Nanobody substitutions against a bacterial plasmid stabilization protein

The target is a plasmid stabilization protein from bacteria: MKVKIDKSFEKDTKKVKDKKLLAKVADVIEQVQSSENNRGIKNLKKLKGSHNCYRIRVGEYRIGIIIEGEMVEFIRFLPRKNVYDQFP

The starting nanobody, numbered sequentially along its chain, is: EVQLVESGGGVVQPGGSLRLSCAASGFTIMYSKVYWYRQAAGIERELIASIGLEDDINYVDSVKGRFTISRDNSENTMYLQMNSLRAEDTGLYYCAKKSRGKGRDSDRPEDMDYWGQGTLVTVSS

In silico complex, binder last:
């Protein structure tokens, strides 16, 4: 699938000082890029109330994404408690 | 299919400047550790700079203050700005990356899994 990194996602990840966590984020992006469809994406869950909004679980964090066709936009990287209120 | 493509090499006079590019595909450069190496004639490839997660930038002593590594996430490209070039900077310049999931802190050429084809820098006279 094609990946687009939103500036908001870039901003969220730049706040993180944990190299191990950032390496997990990098692995998720590469795994999504190598996937043909949503079924190949681990830890994916569709968010209620939004047609194209999903999250990917990474430890205590969540990656907020929008999927449209074969395009995946990485929008937010937030603690799990914040993603359901602040994403989209 | 990870690919790395170097460009921007050429012939310059001592004291001159060049900017090298390393265009990446099959991975996201912003979320990777990527390396610049160079190889002079008759010498093994040597590390000159790296940029990693959190903008973790490292240079070897011989290029500190003269070379600047950077990246442009929108173009998925790493750069090497080379200033105050010297004759000893002549060589073939490569970008390199380890396989996904390798988190070891070894920066030896044999630990790199992906290489570009190189771009030639010649500092003449």
């Amino acid at each position: 699938m094609k990946v687009k990194i939103d500036k908001s996602f870039e901003k969220d990840t730049k706040k993180v000082k944990d190299k191990k966590l950032l390496a997990k984020v990098a692995d998720v992006i590469e795994q999504v890029q190598s996937s043909e469809n949503n079924r190949g994406i681990k830890n994916l869950k569709k968010l209620k109330g939004s047609h194209n909004c999903y999250r990917i679980r990474v430890g205590e964090y969540r990656i907020g994404i929008i999927i449209e066709g074969e395009m995946v936009e990485f929008i937010r990287f937030l603690p799990r408690k914040n993603v359901y209120d602040q994403f989209p | 299919e990870v690919q790395l493509v170097e460009s921007g090499g050429g012939v310059v006079q001592p004291g001159g400047s060049l900017r090298l590019s390393c265009a990446a595909s099959g991975f996201t450069i912003m979320y990777s550790k990527v390396y610049w190496y160079r190889q002079a004639a008759g010498i093994e490839r040597e590390l000159i700079a790296s940029i990693g997660l959190e903008d973790d930038i490292n240079y070897v002593d011989s290029v500190k203050g003269r070379f600047t590594i950077s990246r442009d996430n929108s173009e998925n490209t790493m750069y090497l700005q080379m200033n105050s070039l010297r004759a000893e900077d002549t060589g073939l310049y490569y970008c390199a990356k380890k396989s996904r999931g390798k988190g070891r802190d070894s920066d030896r050429p044999e630990d790199m899994d992906y290489w570009g084809q190189g771009t030639l820098v010649t500092v003449s006279s």

All structures and binding effects here are computational predictions that only experiments could confirm.

The first variant is Glu54→Met in the binder's CDR2. The starting design has no reliably modelled position on the target, so Glu54 has no contacts to assign. The variant is predicted to bind far better and becomes the parent sequence. Met54 lies against target Lys17 and Lys19. Glutamate might seem the natural partner for lysines, but their long hydrocarbon stems may suit a flexible, nonpolar side chain.

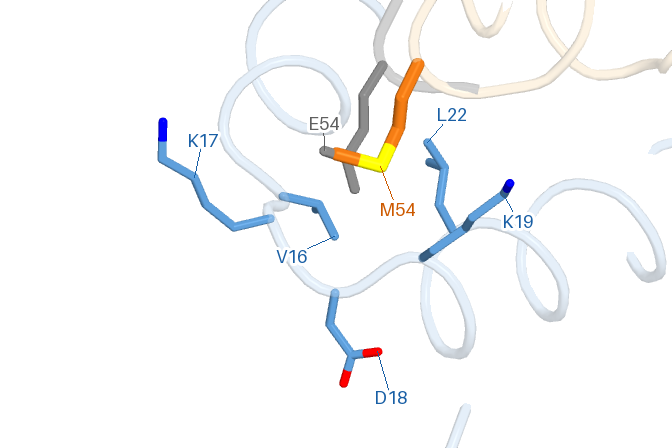
Glu54→Met near target Lys17, Lys19 and Leu22, with the old side chain gray, the new one orange and target residues blue. Throughout, dashed lines are the polar contacts of just the one model drawn; the text goes by what most predictions agree on, which may be fewer bonds.

Phe27→Asn changes a CDR1 residue that grazes target Gln33. The substitution is predicted to be harmful and is dropped. Asn27 rests against target Lys4 instead. Replacing a hydrophobic ring with a small polar amide may alter how the loop sits.

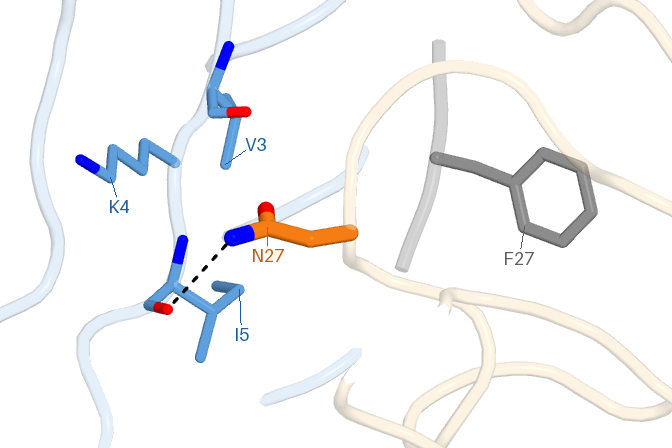
Phe27→Asn near target Val3, Lys4 and Ile5, with the old binder overlaid on the new pose.

In CDR3, Ser99→Asn replaces a serine with no consistent target contact. This variant is predicted to bind better, and Asn99 is carried forward. Asn99 only brushes target Glu30, but neighboring binder Arg100 gains packing against target Ala26, a hydrogen bond to the backbone of Ala23, and a hydrogen bond from its own backbone to Glu30. The benefit is probably indirect, with asparagine helping to position the loop along the target helix.

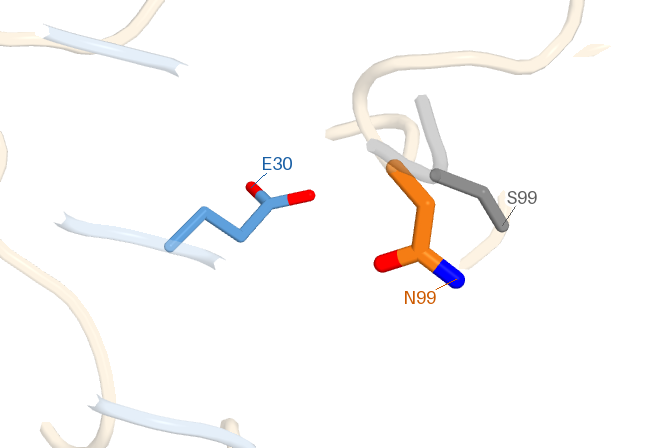
Ser99→Asn beside target Glu30.

Gly101→Leu adds a side chain at another CDR3 position without lasting target contact. It is predicted to be helpful and joins the parent sequence. Leu101 settles against target Glu30 and Gln31, although binder Arg100 stops packing against Asp27. Leucine likely extends the interface by covering the carbon portions of these polar helix residues.

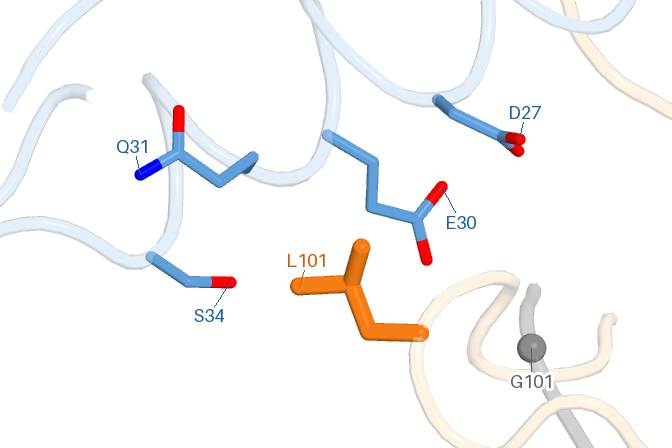
Gly101→Leu with target Asp27, Glu30, Gln31 and Ser34.

Asn99→Gly removes the CDR3 side chain that lightly meets target Glu30. The variant is predicted to bind far worse, so Asn99 stays. Gly99 has no stable contact, and binder Arg100, while reaching target Gln31, loses its hydrogen bonds to Ala23 and Glu30 and its packing against Ala26. These are the interactions that arrived with Asn99, which supports the idea that this position shapes the loop and that glycine leaves it too flexible.

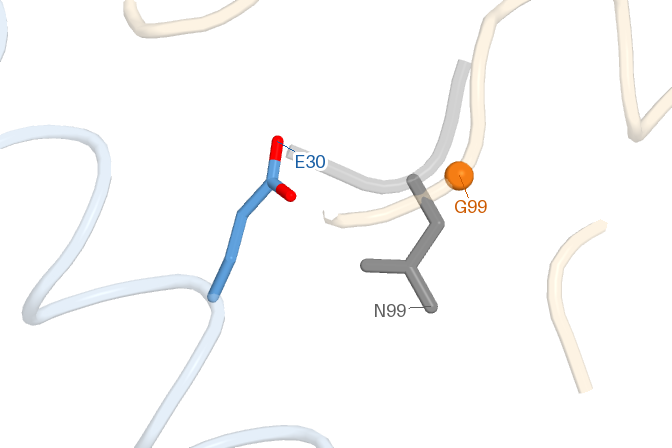
Asn99→Gly beside target Glu30.

Leu53→Phe enlarges a CDR2 residue that sits against target Leu22, Ala23 and Ala26. The substitution is predicted to be very harmful and is not kept. Phe53 retains only Leu22. Nearby, binder Met54 loses target Lys17, and binder Asp56 loses its salt bridge to target Lys19. The rigid ring probably fits this patch poorly and displaces the rest of CDR2.

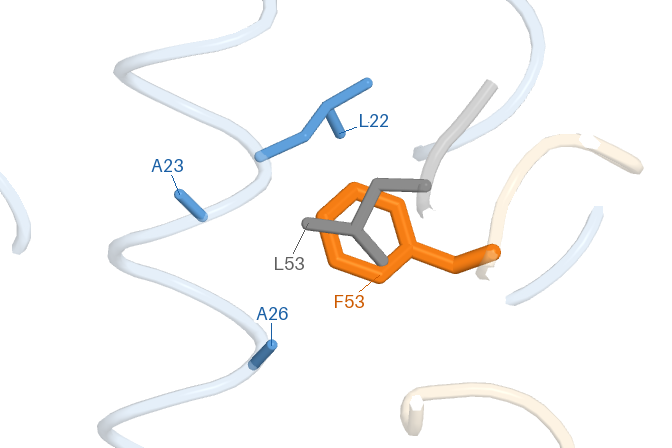
Leu53→Phe with target Leu22, Ala23 and Ala26.

Leu53→Val puts a smaller side chain where leucine covers that same patch. This variant is predicted to bind worse, and the parent sequence keeps Leu53. Valine also reaches only target Leu22, and the salt bridge from binder Asp56 to Lys19 again disappears. Since both a larger and a smaller hydrophobic residue fall short, leucine's length and shape appear to matter.

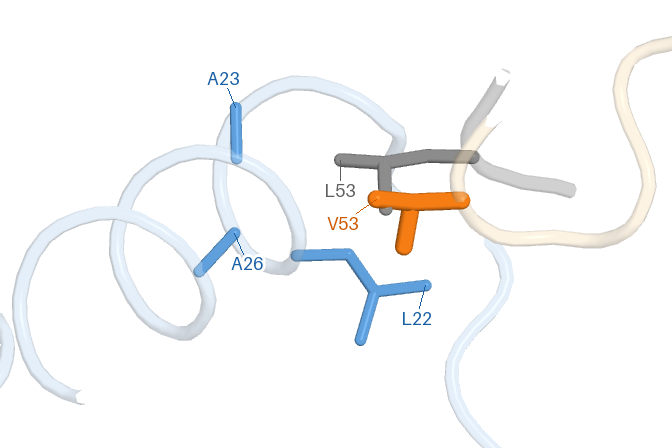
Leu53→Val with target Leu22, Ala23 and Ala26.

Tyr31→Met replaces a CDR1 tyrosine that nestles among target Ile5, Phe9, Thr13, Ala26 and Ile29 and hydrogen bonds to Thr13. The result is predicted to bind far worse and is discarded. Met31 touches target Leu22, Val25, Ala26 and Ile29, giving up Ile5, Phe9 and Thr13. Binder Met30 trades target Lys14 for Ile5 and Phe9, and the backbone of binder Thr28 gains a hydrogen bond to Gln33. This rearrangement apparently cannot replace a ring that spans the hydrophobic surface and carries a hydroxyl for polar contact.

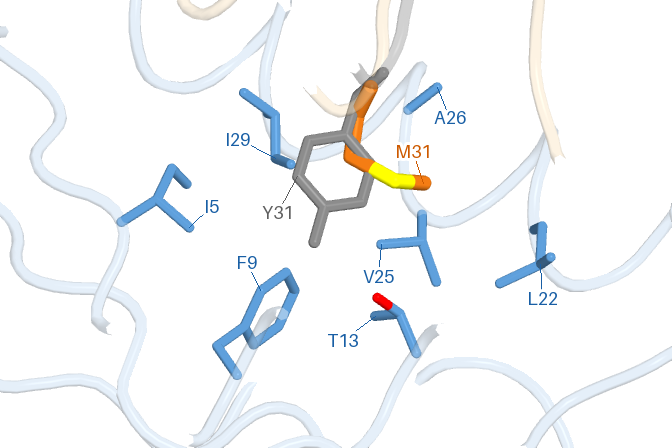
Tyr31→Met among target Ile5, Phe9, Thr13, Leu22, Val25, Ala26 and Ile29.

Next door in CDR1, Met30→Arg changes a residue lying against target Glu10 and Lys14. The substitution is predicted to be harmless but brings no clear gain, so Met30 remains. Arg30 packs against the same residues without forming a salt bridge. A long, flexible side chain seems sufficient here, charged or not.

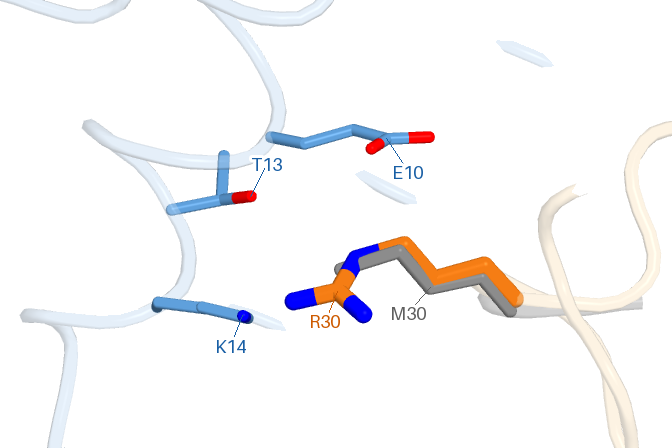
Met30→Arg with target Glu10, Thr13 and Lys14.

Arg100→Ile alters the CDR3 arginine that forms a salt bridge with target Asp27, rests on Ala26 and Glu30, and hydrogen bonds to Ala23 and Glu30. The variant is predicted to bind worse and is set aside. Ile100 packs against Ala26, Asp27 and Glu30, but the salt bridge and hydrogen bonds are gone. Nonpolar contact seems to replace only part of what arginine supplies.

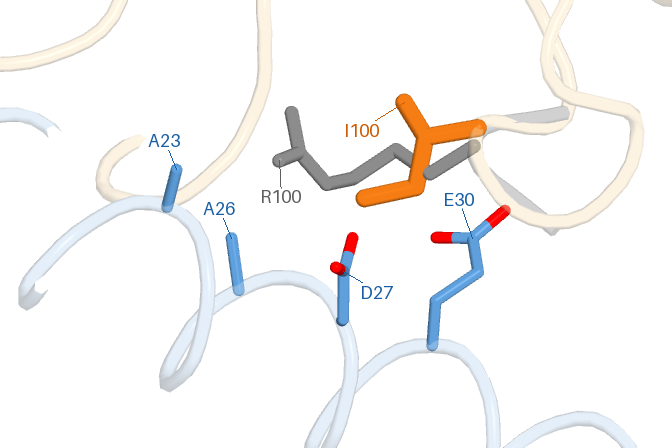
Arg100→Ile with target Ala23, Ala26, Asp27 and Glu30.

Arg100→Gly removes that same side chain from its place along target Ala23, Ala26, Asp27 and Glu30. This is predicted to be very harmful, and Arg100 is retained. Gly100 keeps only the backbone hydrogen bond to Glu30, and binder Leu101 comes away from Glu30 and Gln31. The penalty probably exceeds isoleucine's because glycine also sacrifices packing and loosens the neighboring part of the loop.

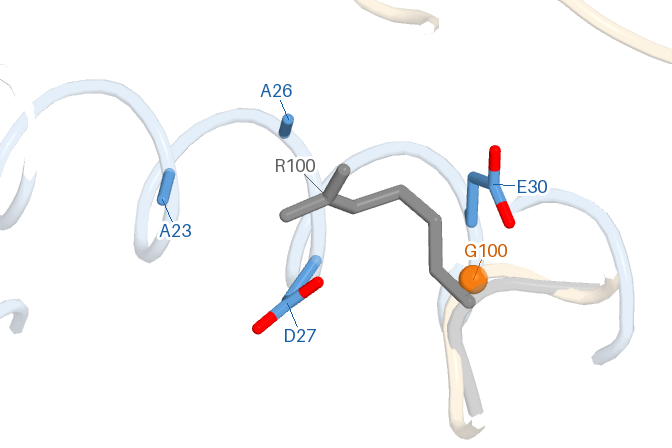
Arg100→Gly with target Ala23, Ala26, Asp27 and Glu30.

In CDR1, Gly26→Asn replaces a glycine in faint contact with target Gln33. The variant is predicted to bind about as well as the parent sequence, which stays unchanged. Asn26 hydrogen bonds to Gln33 through its backbone. Such a bond may add little at the edge of an interface, where water competes for it.

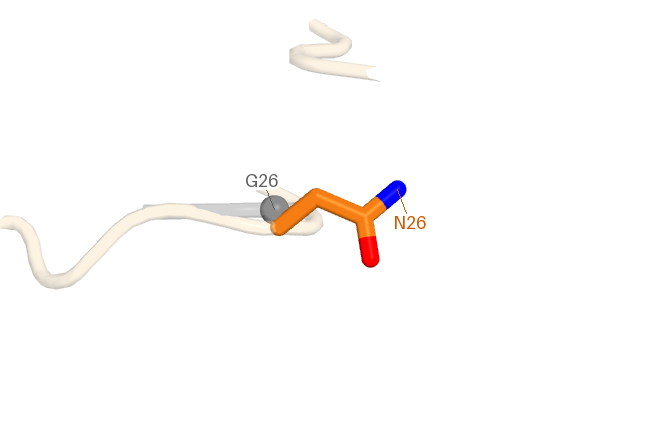
Gly26→Asn, with no target residue near enough to be drawn.

Phe27→Leu exchanges the CDR1 ring that skims target Gln33 for an aliphatic side chain. It is predicted to be harmless, with no clear benefit, and is not adopted. Leu27 makes the same light contact. Together with the asparagine variant, this suggests that the position needs hydrophobic character, perhaps to support the loop, but does not need a ring.

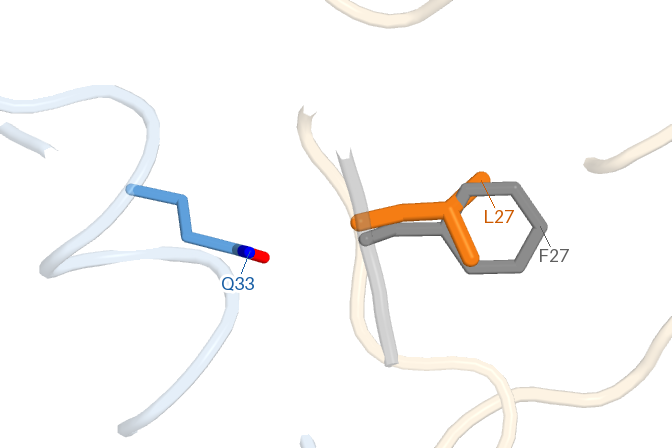
Phe27→Leu beside target Gln33.

Asn99→Arg places a positive charge in CDR3 where asparagine just reaches target Glu30. The variant is predicted to bind worse, so Asn99 is kept. Arg99 also meets Glu30 only lightly and forms no salt bridge. Binder Leu101 gains packing against target Asp27 and a backbone hydrogen bond to Glu30, while binder Gly26 gains a backbone hydrogen bond to Gln33. These added contacts do not explain the decline.

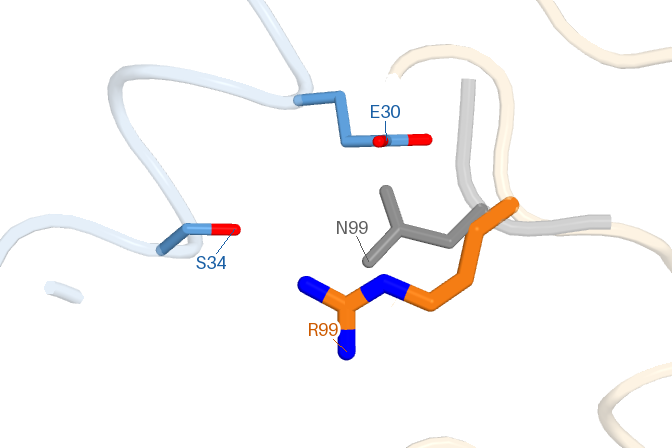
Asn99→Arg with target Glu30 and Ser34.

Leu101→Arg replaces the CDR3 leucine lying across target Glu30 and Gln31. The substitution is predicted to be harmful and is left out. Arg101 finds no consistent partner, although binder Arg100 regains packing against target Asp27 and the backbone of binder Gly26 bonds to Gln33. Despite the acidic residues nearby, this site seems to reward nonpolar packing more than positive charge.

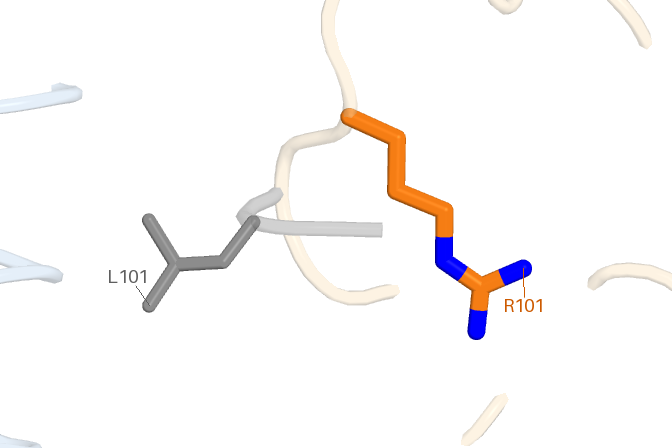
Leu101→Arg, with the old binder overlaid on the new pose and no target residue near enough to be drawn.

Lys97→Arg preserves the charge of a CDR3 residue that forms a salt bridge with target Glu30. The variant is predicted to bind far worse, and Lys97 stays. Arg97 keeps the salt bridge, but binder Arg100 loses its backbone hydrogen bond to Glu30, and binder Leu101 loses Glu30 and Gln31. The bulkier guanidinium group may disturb the loop's fit around Glu30, making even a conservative substitution costly.

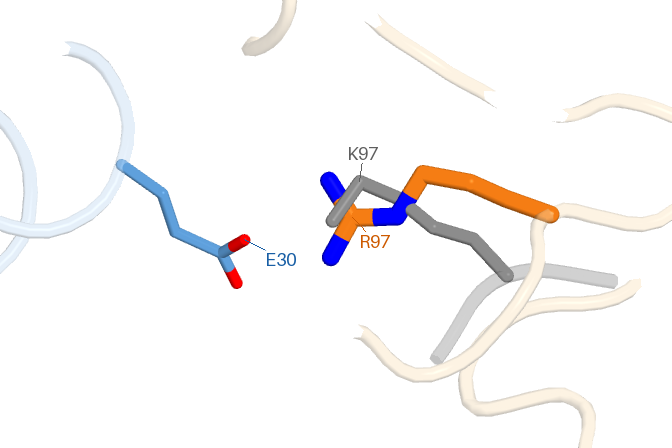
Lys97→Arg beside target Glu30.

The best design overall carries Glu54→Met, Ser99→Asn and Gly101→Leu. It has a confidently modelled interface and is predicted to bind far better than the starting nanobody.

Its sequence is: EVQLVESGGGVVQPGGSLRLSCAASGFTIMYSKVYWYRQAAGIERELIASIGLMDDINYVDSVKGRFTISRDNSENTMYLQMNSLRAEDTGLYYCAKKNRLKGRDSDRPEDMDYWGQGTLVTVSS

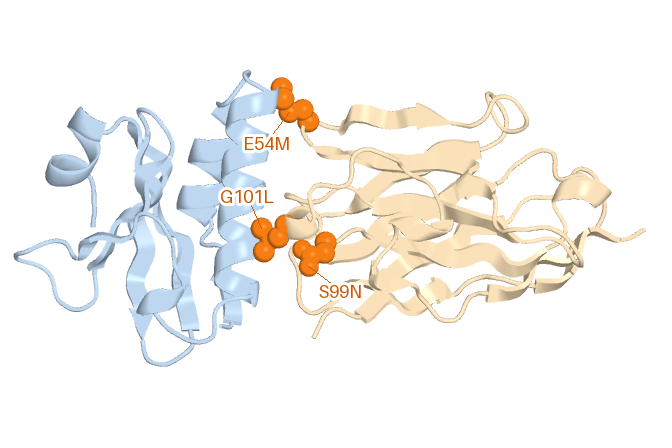
The whole final complex, with the target pale blue, the binder pale orange and the side chains of Met54, Asn99 and Leu101 as orange spheres.

The predictions favor a binder that combines closely fitted hydrophobic contacts with a few well-placed charges. In CDR1, they favor tyrosine at position 31, spanning target Ile5, Phe9, Ala26 and Ile29 and hydrogen bonding to Thr13. Position 30 accepts either methionine or arginine, position 27 prefers a hydrophobic residue, and position 26 tolerates asparagine. In CDR2, they favor leucine at 53 against target Leu22, Ala23 and Ala26, and methionine at 54 against Lys17, Lys19 and Leu22. Binder Asp56 pairs with target Lys19 and binder Thr28 touches Ile5, though neither is tested by substitution.

In CDR3, the predictions favor Lys97 paired with target Glu30, Arg100 paired with target Asp27, Leu101 covering target Glu30 and Gln31, and Asn99 as a likely support for the loop. They disfavor glycine at positions 99 to 101, resizing Leu53, removing the ring of Tyr31, and placing glutamate at 54 or asparagine at 27. They also disfavor arginine at 97, 99 or 101, even though the facing target surface is acidic.